# Designing a minibinder for a HUS domain protein

How can a small helical protein cover a surface where oily leucines and phenylalanines lie close to charged aspartates and arginines? Burying nonpolar groups is generally favorable, but burying a charge without a partner is costly. That is the problem posed by this site on the Mon2/Sec7/BIG1-like HUS domain-containing protein of Gongylonema pulchrum.

Target sequence: MDTEKLPVFAATNRVCFLLFESLRSDLKFQLEAYFMKLKSIVTSEQSRISYEQKEMALESIVQLWRIAGLVTELYLNYDCNLYCSNLFEDLTKLLLENAFPVIGLRSINLLSLDGLLTVIDTIDDNCVYRQAGIQQKNTLATLATTFFLHFLKRLAY

Starting three-helix binder: SEEDAEVEKKLKKLQKKIAAALAKFLEANRKRTSGPGLSEEERRKLFEEMAAALAEIKRYLRKIQFVIILDMARRNGGIPESFRRILILALRDR

In silico complex, binder last:
Amino acid sequence: MDTEKLPVFAATNRVCFLLFESLRSDLKFQLEAYFMKLKSIVTSEQSRISYEQKEMALESIVQLWRIAGLVTELYLNYDCNLYCSNLFEDLTKLLLENAFPVIGLRSINLLSLDGLLTVIDTIDDNCVYRQAGIQQKNTLATLATTFFLHFLKRLAY
Amino acid sequence: SEEDAEVEKKLKKLQKKIAAALAKFLEANRKRTSGPGLSEEERRKLFEEMAAALAEIKRYLRKIQFVIILDMARRNGGIPESFRRILILALRDR
């Protein structure tokens, strides 16, 4: 059971980040489970889960999200696999839900926007437009289409 | 309050600009993938339009972050140190 012990939660998240940054290729089940746990905290309606815990969970998601190559890996390893969950899409929806509408102008909006910008940087900086082969361009364009269709739906809301 | 209404109006304008840039990206990509017989020059132009749209989307998202940070500073007399990275990036992209 989760507790109100923020320092333990923060320490756990720091350890998990370091482990996944270096070892995630050997820890794929654990990485998915960790993302799903963090998502469950962000979306919790339980009164015992504080705003600070939700903020820390979202910050941990965004920090992982910023690891070079991770966003593309999630899309390829999960969403493109018929027998796997749509982890990239689910986390994208989470970020959009917490980024928009910008009401109250809260830290969760800032963090979620940072996560969305990471996807855009991945699409822009990782060769879709300048140096990539046709297969890479098509993969990233498909990722971008999925991402931006959800984005557009959220803004119309 | 009047300040809150002005901030909300600015944020709505930025969100509309993002939606327009998203539409530009998606339309260019639709043209790239849906028609046979595109020349290499036509294909390159469409990728350039997509890249330009991405730059617009990024710029507007950073502007939203900047508006939020300014409002937090106004309300709280400062911003938490943990948001320093976001502030630097938002100022650099101005």
């Amino acid at each position: 059971m989760d507790t109100e012990k923020l320092p333990v939660f923060a320490a756990t998240n720091r350890v998990c980040f370091l482990l996944f940054e270096s070892l995630r290729s050997d820890l794929k089940f654990q990485l998915e489970a960790y993302f799903m746990k963090l998502k469950s905290i962000v979306t919790s309606e339980q009164s015992r889960i504080s705003y600070e815990q939700k903020e820390m969970a979202l910050e941990s998601i965004v920090q992982l999200w910023r690891i070079a190559g991770l966003v593309t890996e999630l899309y390829l390893n999960y969403d493109c696999n018929l027998y796997c969950s749509n982890l990239f899409e689910d986390l994208t929806k989470l970020l959009l839900e917490n980024a928009f509408p910008v009401i109250g102008l809260r830290s969760i909006n800032l963090l979620s926007l940072d996560g969305l910008l990471t996807v855009i940087d991945t699409i822009d900086d990782n060769c879709v437009y300048r140096q990539a082969g046709i297969q890479q361009k098509n993969t990233l364009a498909t990722l971008a289409t999925t991402f931006f269709l959800h984005f557009l739906k959220r803004l119309a809301y | 309050s009047e300040e809150d209404a002005e901030v909300e109006k600015k944020l709505k304008k930025l969100q509309k600009k993002i939606a327009a840039a998203l539409a530009k990206f998606l339309e260019a990509n639709r043209k790239r993938t849906s028609g046979p017989g595109l020349s290499e020059e036509e294909r390159r132009k469409l990728f350039e339009e997509m890249a330009a749209a991405l730059a617009e989307i990024k710029r507007y998202l950073r502007k939203i972050q900047f508006v939020i940070i300014l409002d937090m500073a106004r309300r709280n007399g400062g911003i938490p140190e943990s948001f320093r990275r976001i502030l630097i990036l938002a100022l650099r992209d101005r």

All structures and binding effects here are computed, not measured. Each trial applies its changes to the template, the best design so far.

## 1. What does F25M/L26F do in helix 1?

It gives a poorer predicted binder. Met25 keeps the target's Phe148 but loses Ala144, while Phe26 leaves target Thr145 for Leu149 and Leu152. Binder Asn29 also loses its hydrogen bond to Thr145. Moving the aromatic ring along by one residue may spoil the fit around Phe148.

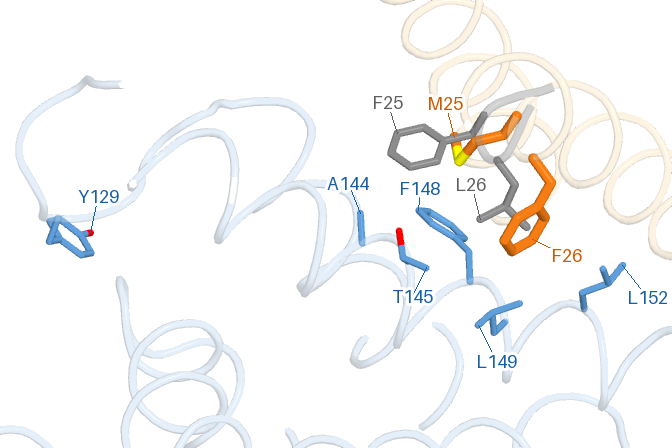
L26F and F25M near target Ala144, Thr145, Phe148 and Leu152, with old side chains gray, new ones orange and target residues blue. In every panel, a dashed line is a polar contact in that particular model; the discussion ignores those that don't recur across predictions.

## 2. How does A5E/M72I fare?

The calculation favors it, and it becomes the template. Position 5 has no steady target contact before or after. In helix 2, Met72 touched target Leu110, whereas the branched Ile72 rests against Leu105. Binder Arg85 gains salt bridges to target Glu55 and Glu59, though binder Arg62 loses one to Asp114. Neither change can be credited alone.

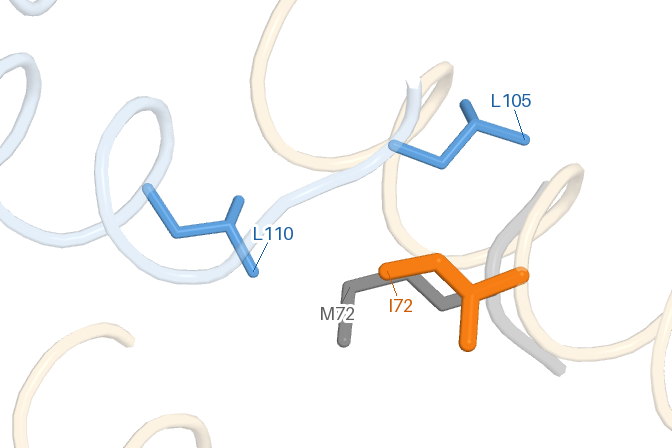
M72I with target Leu105 and Leu110.

## 3. What follows from D71L/I72M in helix 2?

The design is predicted to bind more weakly. Leu71 meets target Leu105, as the aspartate already did, while Met72 only grazes Leu105 and Leu110. Binder Arg85 loses both glutamate bridges. The flexible methionine may hold this end less firmly than isoleucine.

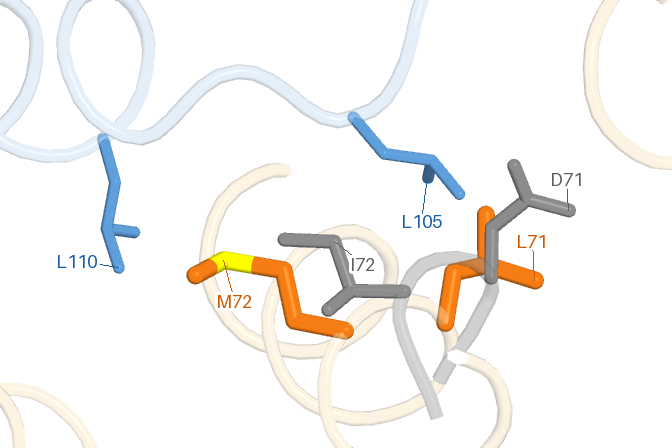
I72M and D71L with target Leu105 and Leu110.

## 4. What is the effect of F25A/L61N?

The result is far inferior by the score. Ala25 still reaches target Phe148 but not Ala144. In helix 2, Asn61 keeps target Leu117 and exchanges Phe151 for Leu113. Removing a ring and placing a polar amide among leucines probably both weaken the nonpolar core of the interface.

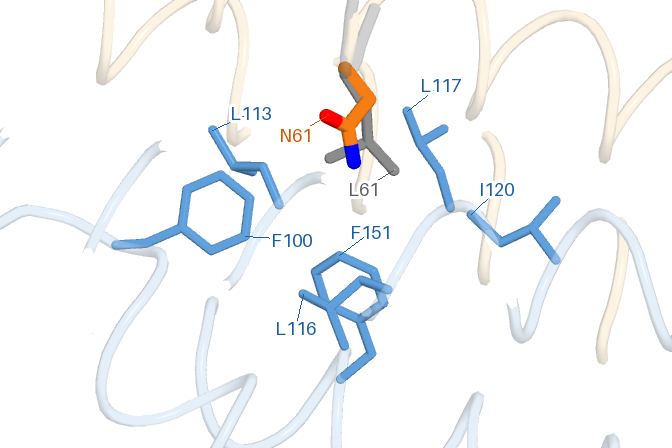
L61N among target Leu113, Leu117, Ile120 and Phe151.

## 5. Where does I68V/D71L lead?

It leads to a poorer predicted binder. Ile68 spans target Val102, Leu105 and Leu110, but valine, one carbon smaller, reaches only Leu110. Leu71 again adds no new partner, so lost packing at 68 is a plausible cause.

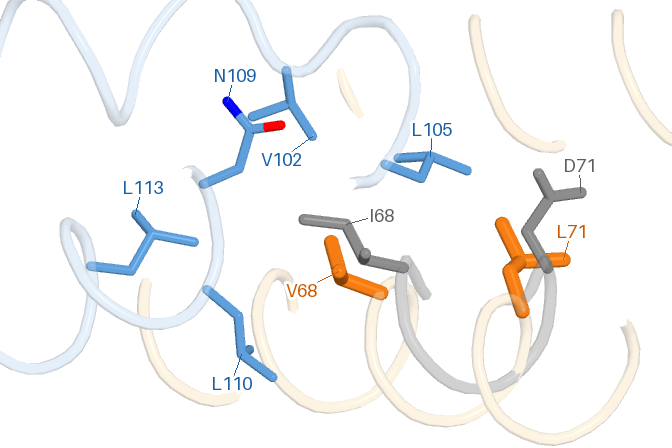
I68V and D71L near target Val102, Leu105 and Leu110.

## 6. How does Q15R/I72M compare with the template?

It is disfavored by the calculation. In helix 1, Arg15 touches target Phe100 and Leu155 just as glutamine did, bringing a charge without gaining a salt bridge. Met72 moves off target Leu105 to Ser107 and Leu110. Either could contribute.

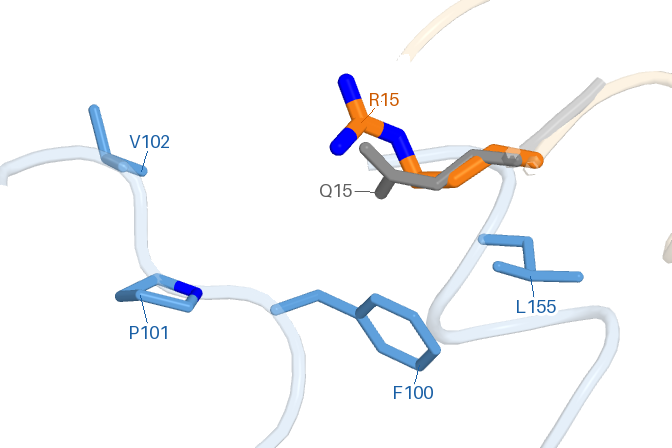
Q15R with target Phe100, Val102 and Leu155.

## 7. What happens with L22V/L61R?

Predicted binding is much weaker, and no reliable pose emerges. In the template, Leu22 lies against target Phe148, Phe151 and Leu152, and Leu61 against Leu117 and Phe151. Shrinking one and charging the other presumably disrupts this cluster, but the new contacts cannot be read.

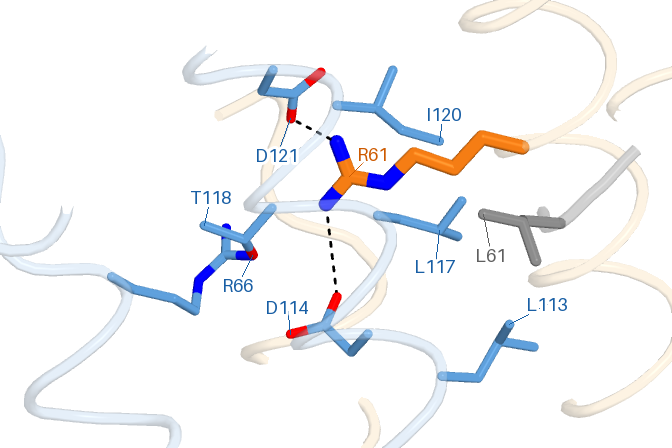
L61R with target Leu113, Asp114, Leu117 and Asp121.

## 8. What does Q15R/R94A do?

It produces a far poorer predicted binder. Arg15 again keeps the same nonpolar neighbors. The binder's terminal Arg94, despite lying near target Arg66, forms salt bridges to Asp114 and Asp121 and hydrogen bonds to Thr118 and the Asp114 backbone. Alanine makes no steady contact, and losing that network likely accounts for part of the drop.

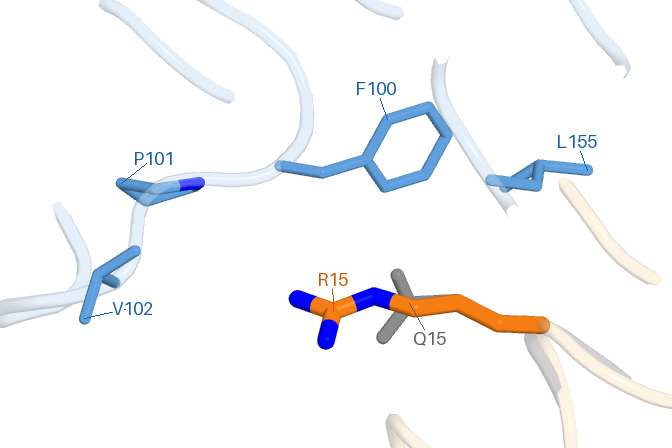
Q15R beside target Phe100, Pro101, Val102 and Leu155.

## 9. How does D93E/R94A affect the tail?

This design is inferior by the score. Asp93 only brushed target Arg66, and Glu93 finds no lasting partner. Ala94 again gives up the arginine's network. The drop is smaller than in trial 8, so the change that accompanies R94A seems to matter too.

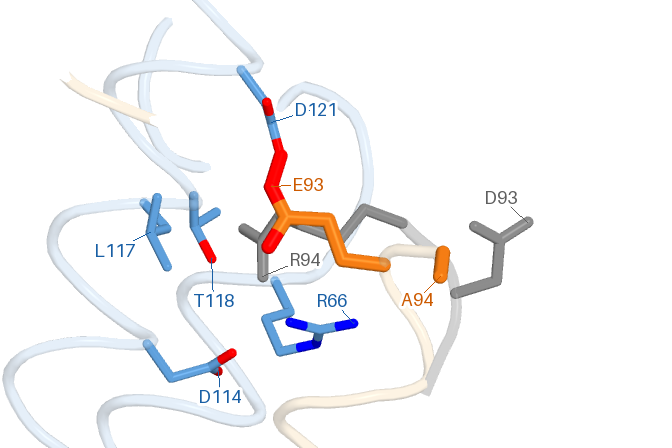
R94A and D93E near target Arg66, Asp114 and Asp121, with the old binder laid onto the new pose.

## 10. What comes of R32W/L89R?

The calculation disfavors it. At the end of helix 1, Trp32 packs against target Tyr129, which Arg32 hardly reached. In helix 3, Leu89 touched target Gln63 and made a backbone hydrogen bond to Arg66. Arg89 loses both and bridges to Asp114, but sits close to the positive Arg66, where repulsion may offset the gain.

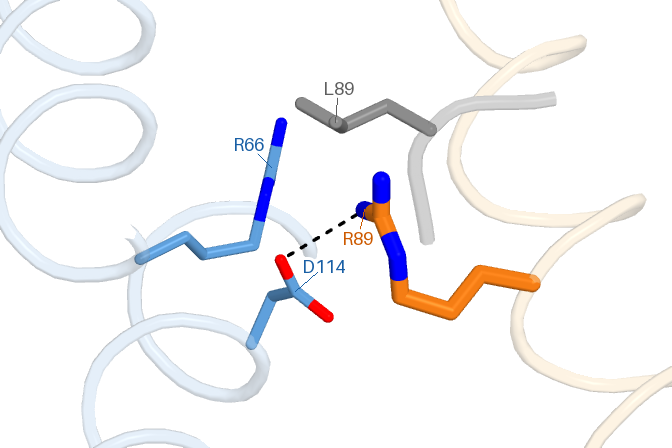
L89R with target Arg66 and Asp114, the old binder laid onto the new pose.

## 11. How does L89M/R94T perform?

It is predicted to bind more weakly. Met89 retains target Gln63 but loses the backbone hydrogen bond to Arg66. Thr94, short and uncharged, has no steady contact, suggesting that a hydroxyl cannot stand in for arginine beside the target's aspartates.

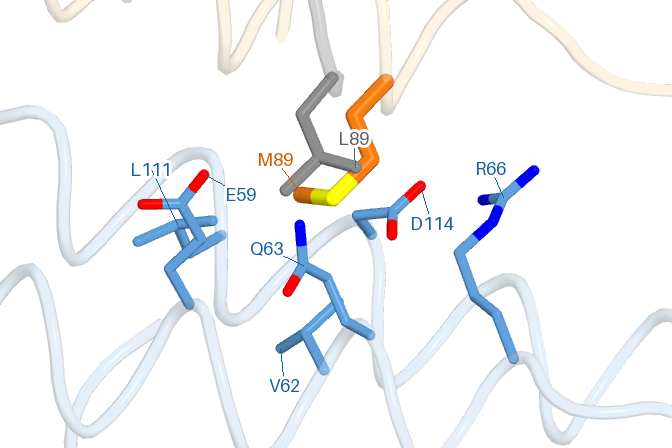
L89M near target Gln63, Arg66 and Asp114.

## 12. What is the outcome of L22R/R75V?

The pair is strongly disfavored by the calculation. Position 75 has no steady target contact in either form. Arg22 keeps the leucine's three neighbors and adds hydrogen bonds to the backbone of target Phe148 and Leu149. These probably fail to repay the cost of placing a charge in an oily patch.

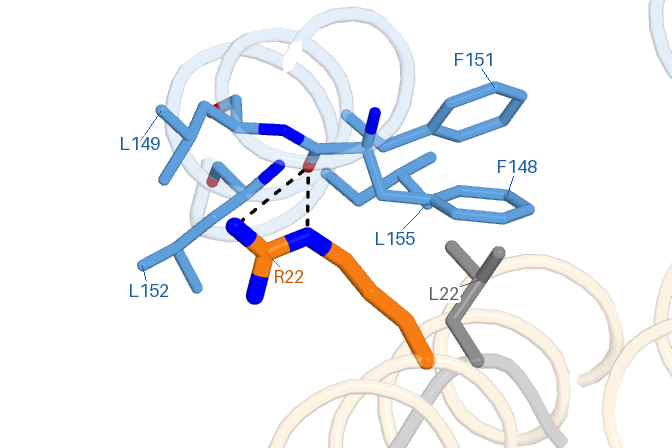
L22R among target Phe148, Leu149, Phe151 and Leu152.

## 13. What does L22I/R32L bring to helix 1?

It brings tighter predicted binding and becomes the template, retaining A5E/M72I. Ile22 touches the same target Phe148, Phe151 and Leu152 as leucine, and Leu32 merely skims target Arg130. Nearby, binder Phe25 gains target Ile123, and binder Asn29 gains a hydrogen bond to Arg130. The helix may sit better, though the changed residues' own contacts do not explain the gain.

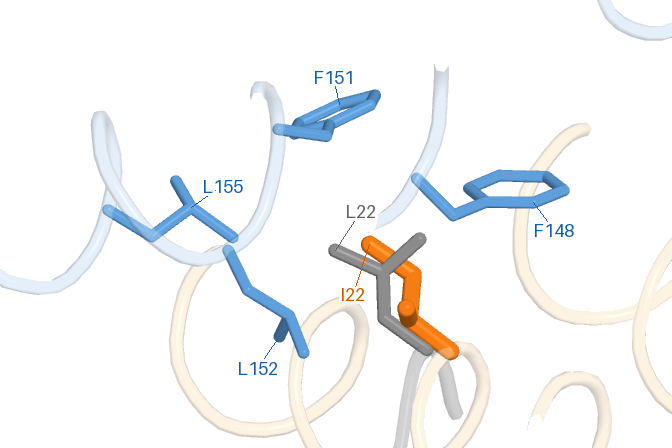
L22I with target Phe148, Phe151, Leu152 and Leu155.

## 14. How does F47A/R94F turn out?

It is a poorer predicted binder. Phe47, early in helix 2, lies against target Cys127, Arg130 and Gln131, and alanine loses all three. Phe94 cannot form the arginine's salt bridges and finds no steady contact of its own. Both losses may count.

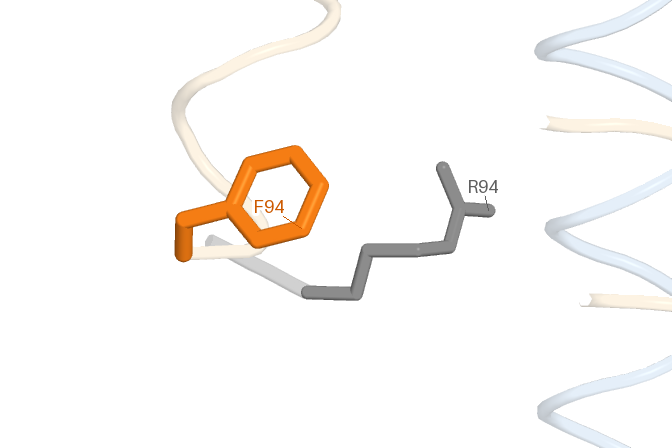
R94F, with the old binder laid onto the new pose and no target residue near enough to draw.

## 15. What is the effect of F47Y/I86T?

Predicted binding is essentially unchanged, and the template stays. Tyr47 keeps target Arg130 and Gln131 but loses Cys127. In helix 3, Thr86 retains target Ser107 and Leu111, adds Leu110, and hydrogen bonds to Glu55, which isoleucine only touched. Binder Arg85 loses its bridge to that glutamate, so gains and losses may cancel.

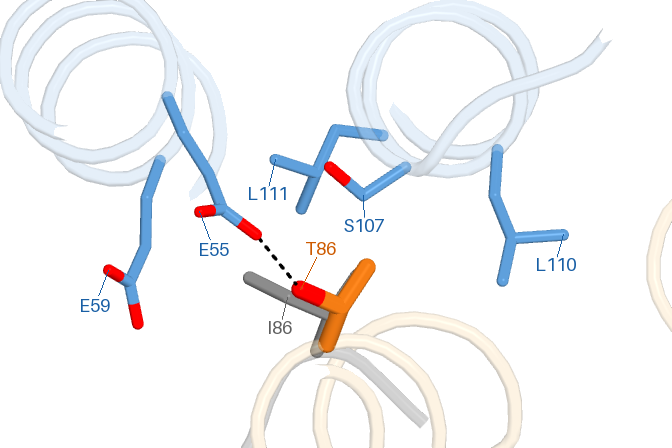
I86T with target Glu55, Ser107, Leu110 and Leu111.

## What the target wants from a binder

The best design comes from trial 13 and carries A5E/L22I/R32L/M72I. It is far superior to the start by the score, and its interface is modelled with confidence.

Final sequence: SEEDEEVEKKLKKLQKKIAAAIAKFLEANRKLTSGPGLSEEERRKLFEEMAAALAEIKRYLRKIQFVIILDIARRNGGIPESFRRILILALRDR

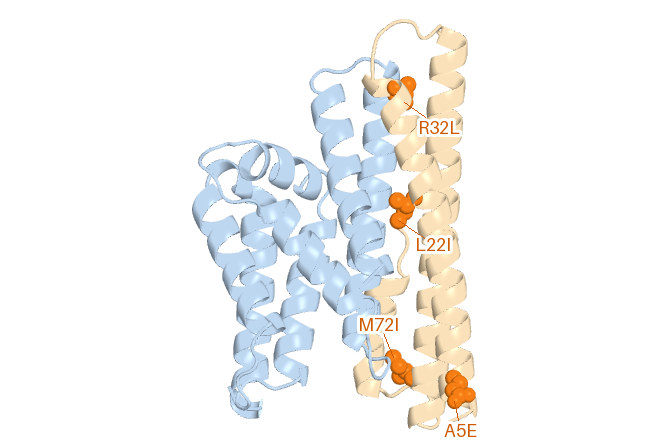
The final complex, with the target pale blue, the binder pale orange and side chains that differ from the start as orange spheres.

Because changes came in pairs, each position's role is an inference. The predictions favor a nonpolar core: binder Ile22, Phe25, Leu26 and Leu61 over the target patch formed by Leu117, Phe148, Phe151 and Leu152. They also favor isoleucines at binder positions 68 and 72 against target Leu105, and an aromatic ring at 47 beside target Arg130 and Gln131.

Charge appears to suit places where it has a partner. Binder Arg94 pairs with target Asp114 and Asp121, and every design replacing it scores lower. Binder Arg85 pairs with Glu55 and Glu59, and binder Lys58, never varied, with Asp121 and Asp124.

The predictions argue against arginine at binder positions 15, 22, 61 and 89, a polar amide at 61, and smaller side chains at 25, 47 and 68. New hydrogen bonds and salt bridges seem to help little when they come with a buried charge or a like charge nearby.